The surface covered by the binder lay on the PpiC domain of the chaperone SurA from Shewanella sp., where strands, loops and a short helical stretch brought together histidines, hydrophobic side chains and several acidic residues. The binder was a nanobody (VHH).

Target sequence: IEEVRARHILLKPSPILSEDRAKAMLEQFLKQIRSGEAKFEDLARQYSEDPGSATKGGELGWAEPSIYVPEFAQTLNSLSPDQISEPFRTTHGWHITQLEE

Starting nanobody: QVQLVESGGGLVQPGGSLRLSCVASGFSFTFFEKLYMGWFRQAPGKEREGLSRILVGGGSTTSYSDSVKGRFTISRDNAKNTVYLQMNSLKPEDTAVYYCARQVSSSDTIEAYRYWGQGTQVTVSS

Co-folded model of the target and the binder:
Amino acid sequence: IEEVRARHILLKPSPILSEDRAKAMLEQFLKQIRSGEAKFEDLARQYSEDPGSATKGGELGWAEPSIYVPEFAQTLNSLSPDQISEPFRTTHGWHITQLEE
Amino acid sequence: QVQLVESGGGLVQPGGSLRLSCVASGFSFTFFEKLYMGWFRQAPGKEREGLSRILVGGGSTTSYSDSVKGRFTISRDNAKNTVYLQMNSLKPEDTAVYYCARQVSSSDTIEAYRYWGQGTQVTVSS
């Protein structure tokens, strides 16, 4: 399996952000991206709670999918280039991810 | 974008010690299950040599080359997204530019390291 380039948006459930609300926000982000109302990278900068990538538009760089946490790897392996996933859960919280290449 | 920045190099006498740091940005160690970071060095006119690697995502497994085992210790601080190389009992032969690198696959080869820092010079001489 070859390396892929990916980006993501992470929302972390907390006492002020429920699991259901985090998922719903990501669903809304997907709708906005698909309609052209927002760009993935701008929503990542504004909302993503992954400090390692948020200021870079969600960019994670190149990696073989298998070195990510399992749920993230599974999601990446199910995507075609440029495709953005439905919301999915990892131990870090709720995500959407885009396979860039 | 992934960036790696080394620091802590310098001039030291034989038998001395140095501690190198590598600060990573553009990714978080804890987001990976099988991510290795490594230390390498390159002396003038020689090929780049792997020294040590540490699993920074999914555990803390370490390995060392025979040339540095027992003298060098790799460690990490995931809260600071930083990897360290403690170098003890330094010899003139340790003089080189030292690089940290991030693996992009689980392979134990230099080709698995896609991201490299700019390097930091270590000079061991009297």

On the target, the strands contributed H8, L10, L60 to A63 and H95, the helix S66 and I67, and the loops E3, D50, G52, S53, K56, E59, E64, Y68, V69 and H92. Numbering is sequential along each chain and follows no antibody scheme. Nothing was measured at the bench, so all structures and outcomes here are computed predictions. Each design was built on the best one so far, the baseline, and compared with it.

## Design 1: K34V

The CDR1 swap K34V was predicted to impair binding. It replaced a long, positively charged side chain with a short, branched hydrophobic one. Neither this design nor the starting nanobody could be placed reliably on the target, so contacts offered no explanation.

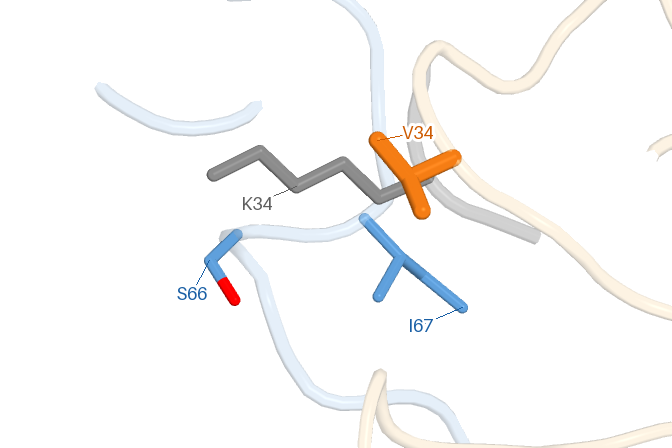
The binder's K34V swap beside target S66 and I67, with the old side chain in gray, the new one in orange and the target's residues in blue. Only one of the repeated predictions is pictured each time, with dashes for its possible hydrogen bonds; the text counts only contacts that most of the models share.

## Design 2: K34Q and R102Y

Pairing K34Q in CDR1 with R102Y in CDR3 gave a poorer predicted binder. Two positive charges gave way to a neutral amide and an aromatic ring. The binding mode remained uncertain, and neither swap could be singled out.

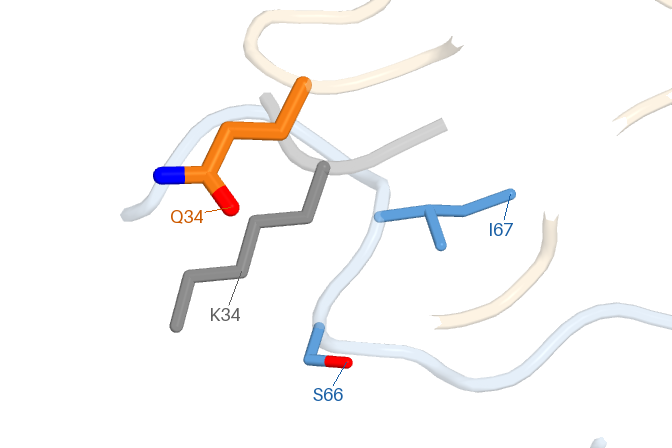
The binder's K34Q swap with target S66 and I67.

## Design 3: T30L and Y115I

With T30L in CDR1 and Y115I in CDR3, the nanobody was less likely to bind, by the model. Both swaps exchanged a hydroxyl-bearing side chain for an aliphatic one, but no dependable interface emerged to show which mattered.

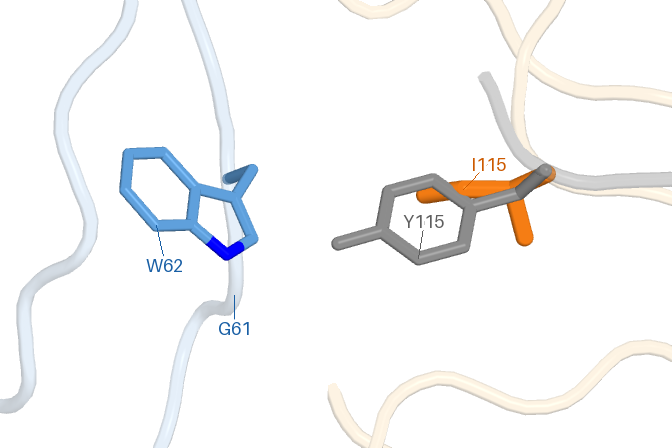
The binder's Y115I swap with target G61 and W62.

## Design 4: F32V and E33K

The neighbouring CDR1 swaps F32V and E33K were expected to make a weaker binder. One removed an aromatic ring and the other reversed a charge. Their effects could not be separated, and the docking was again too uncertain to interpret.

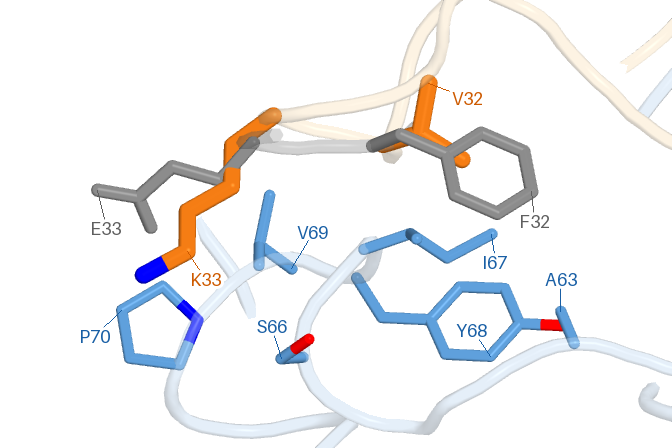
The binder's F32V and E33K swaps with target A63 and S66 to P70.

## Design 5: V104L

V104L, in CDR3, was inferior by the score. Leucine kept the position hydrophobic while adding a carbon and moving the branch away from the backbone. Without a settled pose, the cost could not be traced to a contact.

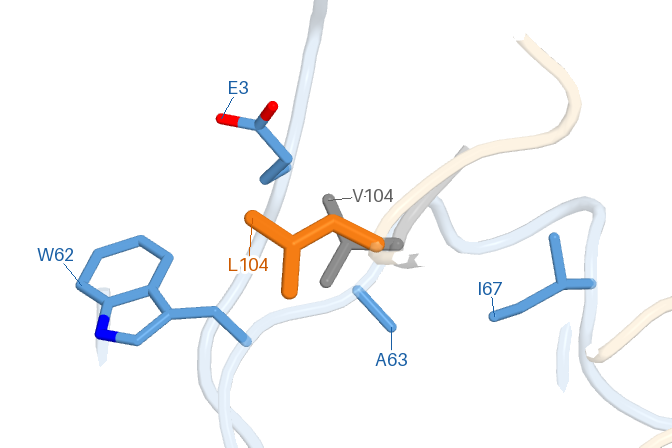
The binder's V104L swap with target E3, W62, A63 and I67.

## Design 6: S105K and Y115K

Introducing S105K and Y115K into CDR3 was predicted to impair binding. Lysines might have seemed suited to a site with several acidic residues, but the added positive charge produced no well-defined complex.

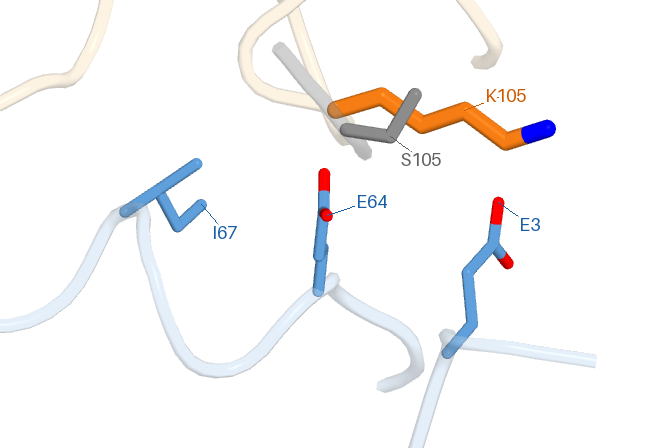
The binder's S105K swap with target E3, E64 and I67.

## Design 7: F31G and E33S

F31G and E33S, both in CDR1, made a poorer predicted binder, leaving the starting sequence as the baseline. The loop lost an aromatic ring and a negative charge, and glycine would have made it more flexible. Its position on the target stayed unresolved.

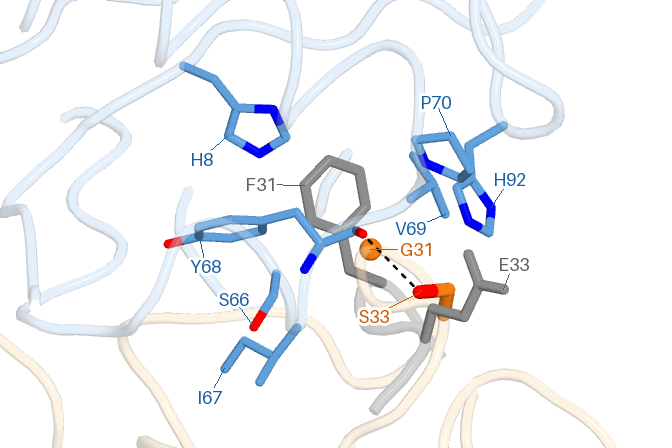
The binder's F31G and E33S swaps with target H8, S66 to P70 and H92.

## Design 8: E33S

On its own, E33S was predicted to improve binding, and this design became the baseline. The nanobody now adopted a credible pose, in which its S33 paired backbone to backbone with target I67 and hydrogen-bonded to the backbone of target Y68. A small polar residue probably suited this close approach to the main chain better than a long, charged glutamate.

Design 7 differed from this one only by F31G, so losing that phenylalanine had outweighed the benefit of the serine.

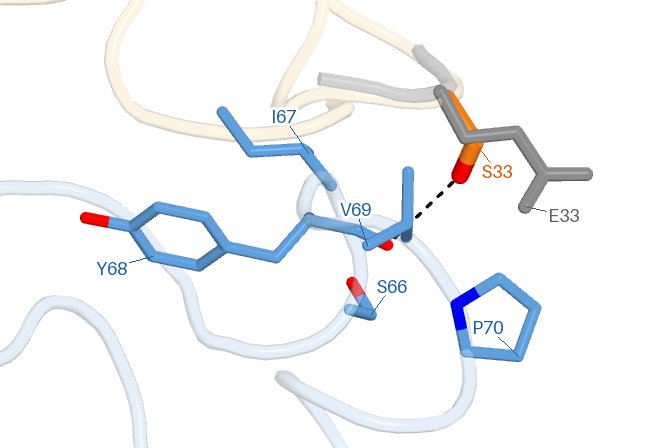
The binder's E33S swap with target S66 to P70.

## Design 9: T30I and A112S

Adding T30I in CDR1 and A112S in CDR3 gave a better predicted binder, and both were carried forward. The binder's T30 had hydrogen-bonded to target H92 through its backbone. Isoleucine kept that bond and also rested against the histidine. Nearby, binder S28 gained a hydrogen bond to the backbone of target G52, while binder S33 and L35 picked up packing against target V69 and I67, respectively.

Binder position 112 made no lasting contact as either alanine or serine. That made T30I the likelier contributor, although no design isolated it.

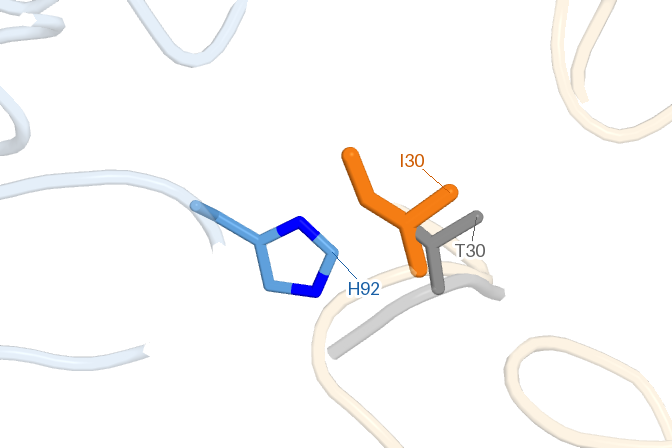
The binder's T30I swap with target H92.

## Design 10: F31Y and K34R

The CDR1 swaps F31Y and K34R were expected to yield a much weaker binder. The binder's F31 had nestled among target H8, L10, D50, H92 and H95, with its backbone bonded to that of target V69. Tyrosine retained all of this and added a hydrogen bond to D50. Binder R34, like the lysine before it, packed against target I67 and paired with its backbone.

The losses came at binder S28, which let go of target D50 and the G52 backbone. The tyrosine hydroxyl may have competed for D50 and disturbed the loop, though a cost from K34R could not be excluded.

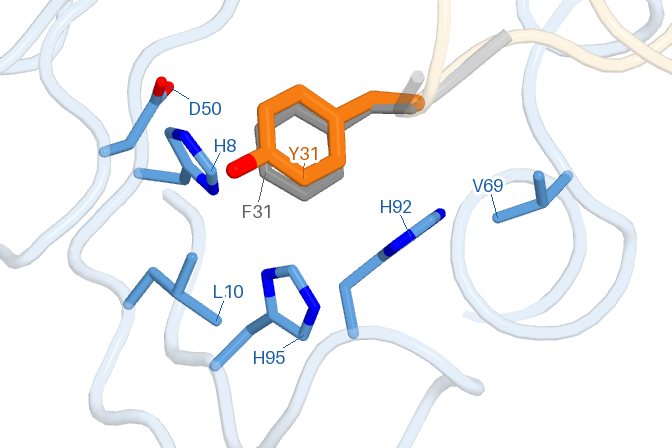
The binder's F31Y swap with target H8, L10, D50, V69, H92 and H95.

## Design 11: F31K and S33I

F31K with S33I left the nanobody far less likely to bind, by the model, and without a reliable pose. Lysine put a flexible, charged chain where the binder's phenyl ring had fitted among the target's histidines and L10. Isoleucine added bulk and removed a hydroxyl where binder S33 had lain close to target I67, Y68 and V69. Either could plausibly have dislodged CDR1.

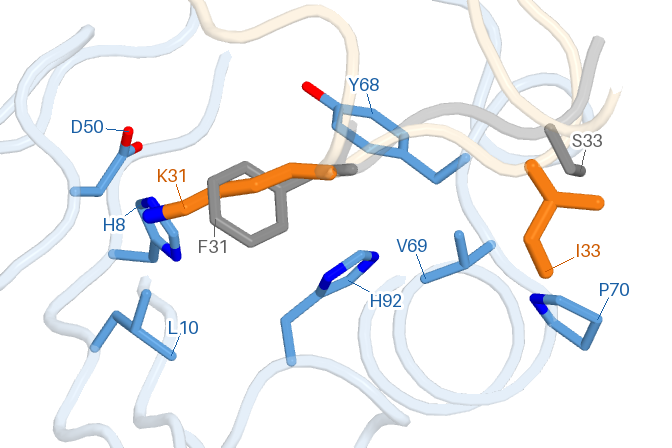
The binder's F31K and S33I swaps, laid onto the earlier design's pose, with target H8, L10, D50, Y68 to P70 and H92.

## Design 12: G59D and Q103T

The combination of G59D in CDR2 and Q103T in CDR3 was superior by the score and became the baseline. Binder position 59 had no persistent contact before or after, and threonine gave up the glancing touch that binder Q103 had made with target I67.

Elsewhere, binder Q3 gained a hydrogen bond to target K56 and binder F27 settled against target L60, while binder S106 lost its hydrogen bond to target E64. The swapped residues' own contacts did not explain the gain, which may have come from a shift in how the loops sat.

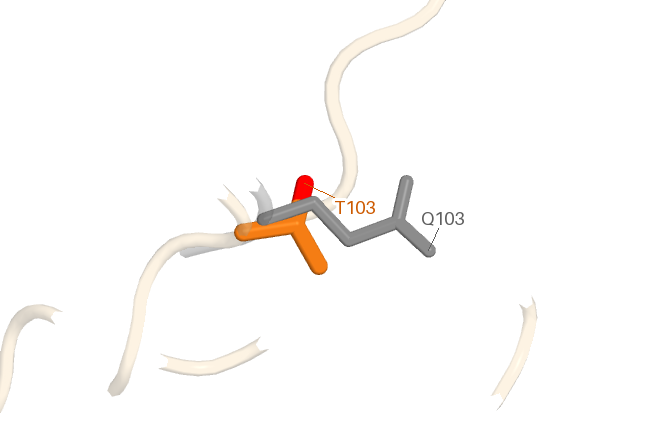
The binder's Q103T swap, with no target residue near enough to be drawn.

## Design 13: F32L

The single CDR1 swap F32L was predicted to impair binding severely. The binder's F32 had packed against target I67 and Y68, and with leucine the nanobody could no longer be placed with confidence. Hydrophobicity alone was apparently insufficient: this patch seemed to need the reach or flat face of the ring.

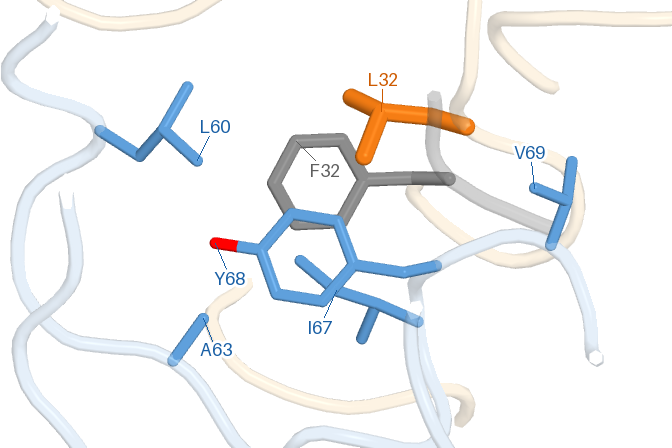
The binder's F32L swap with target L60, A63, I67, Y68 and V69.

## Design 14: R102L and S106D

R102L and S106D, both in CDR3, produced a far poorer predicted binder with no trustworthy pose. The binder's R102 had hydrogen-bonded to the backbone of target L60 and W62, which a leucine side chain cannot do. Binder S106 had only brushed target E64 and I67, but aspartate there would have brought a negative charge near E64. Lost bonds, repulsion or both could have been responsible.

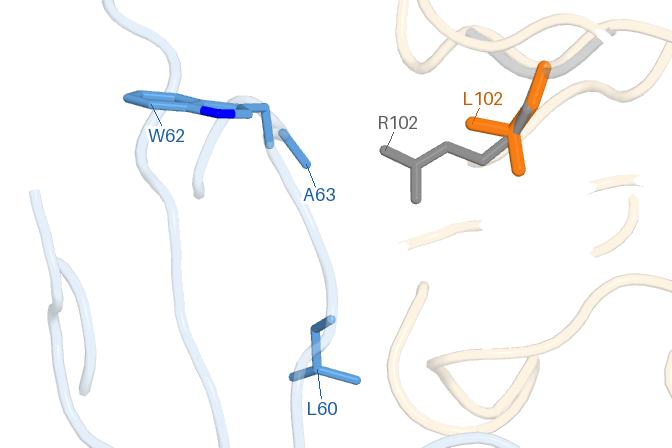
The binder's R102L swap, laid onto the earlier design's pose, with target L60, W62 and A63.

## Design 15: I30T and F32Y

A design combining the reversion I30T with F32Y in CDR1 was expected to be a much weaker binder. Threonine kept the backbone hydrogen bond to target H92 but lost the packing against it. Tyrosine still lay against target I67 and Y68, with no new bond to the target for its hydroxyl.

Binder Q3, F27 and S28 also lost their respective contacts with target K56, L60 and D50. That edge of the interface seemed to have loosened, but the effect could not be assigned to either swap alone.

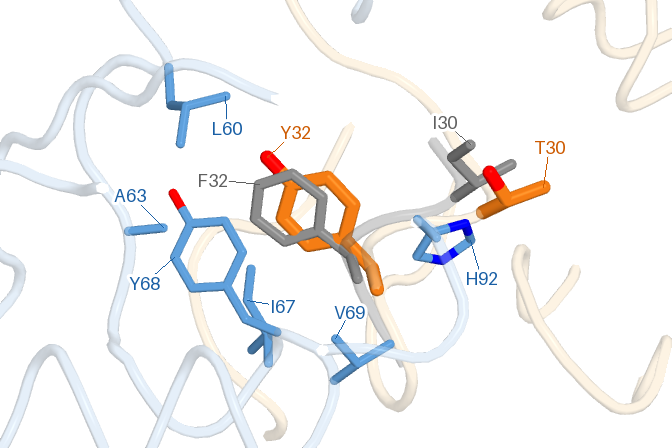
The binder's I30T and F32Y swaps with target L60, A63, I67 to V69 and H92.

## Design 16: F31Y and V104H

F31Y in CDR1 with V104H in CDR3 was far inferior by the score, and the pose became uncertain. The binder's V104 had packed against target E3 and W62 and paired with the backbone of target E64, an arrangement that a larger, more polar histidine may not have fitted. F31Y again added a hydroxyl at the target's histidine-lined pocket. It had now featured in two large setbacks, though each time with another swap.

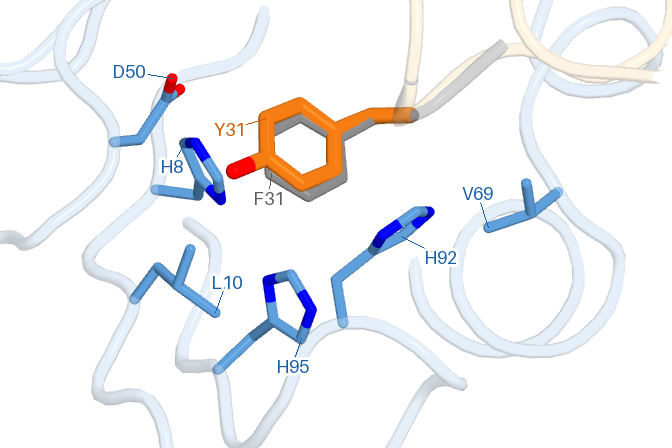
The binder's F31Y swap with target H8, L10, D50, V69, H92 and H95.

## Design 17: I30D and S106K

I30D in CDR1 and S106K in CDR3 left predicted binding about the same, and the baseline was retained. Aspartate preserved both the backbone hydrogen bond and the packing with target H92, so that contact did not require a hydrophobic residue. Where serine had only grazed the surface, binder K106 lay along target E64, S66 and I67 and bonded to E64 through its own backbone. Binder S28, however, lost its bond to the backbone of target G52. Gains and losses may have cancelled, or both swaps may have been nearly neutral.

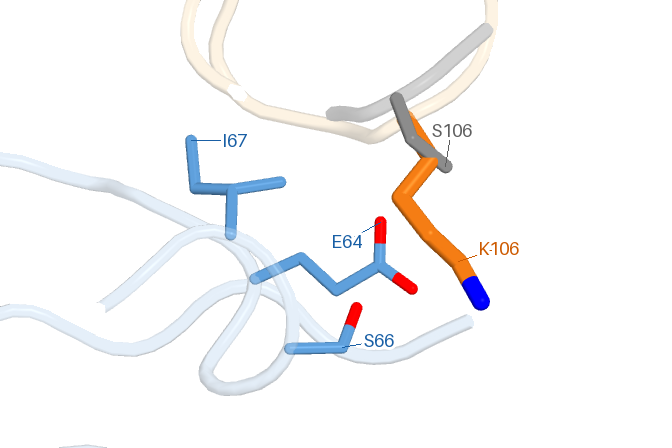
The binder's S106K swap with target E64, S66 and I67.

## The final design and what the target favored

The best overall was design 12, which carried T30I, E33S, G59D, Q103T and A112S. It was a far better predicted binder than the starting nanobody, with an interface modelled at moderate confidence.

Final sequence: QVQLVESGGGLVQPGGSLRLSCVASGFSFIFFSKLYMGWFRQAPGKEREGLSRILVGGDSTTSYSDSVKGRFTISRDNAKNTVYLQMNSLKPEDTAVYYCARTVSSSDTIESYRYWGQGTQVTVSS

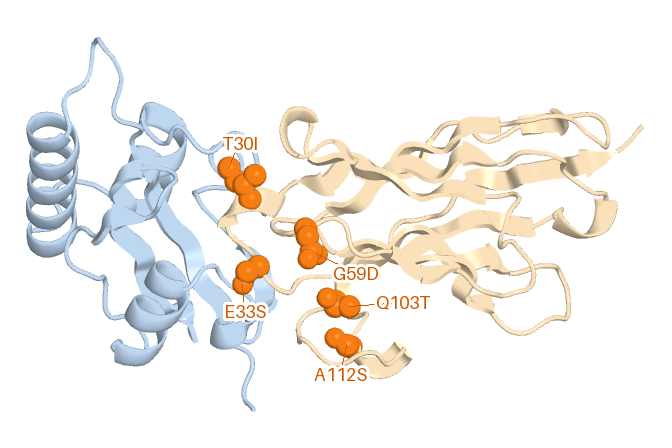
The whole final complex, with the target in pale blue, the binder in pale orange and the side chains that differ from the start as orange spheres.

The predictions favored an interface led by the binder's CDR1, with phenylalanine at 31 in the pocket of target H8, L10, D50, H92 and H95, and phenylalanine at 32 against target I67 and Y68. They preferred a small serine at binder position 33, where the loop ran along the target's backbone. These three positions had the clearest support, since each was tested by designs differing in a single residue. Binder S28 added hydrogen bonds to target D50 and G52, while binder position 30 appeared best served by a side chain that packed against target H92, as both isoleucine and aspartate did.

In CDR3, the favored design kept R102 and Y115 as hydrogen-bonding partners for the target's backbone around W62, a compact V104 against target E3 and W62, and R114 in a salt bridge with target E3, although R114 was never varied.

The predictions argued against glycine at binder position 31, leucine at 32, glutamate at 33 and larger residues at 104. With less certainty, because the swaps came in pairs, they also disfavored replacing R102, putting lysine at 31 or isoleucine at 33, and turning F31 or F32 into tyrosine, even where that offered a new hydrogen bond.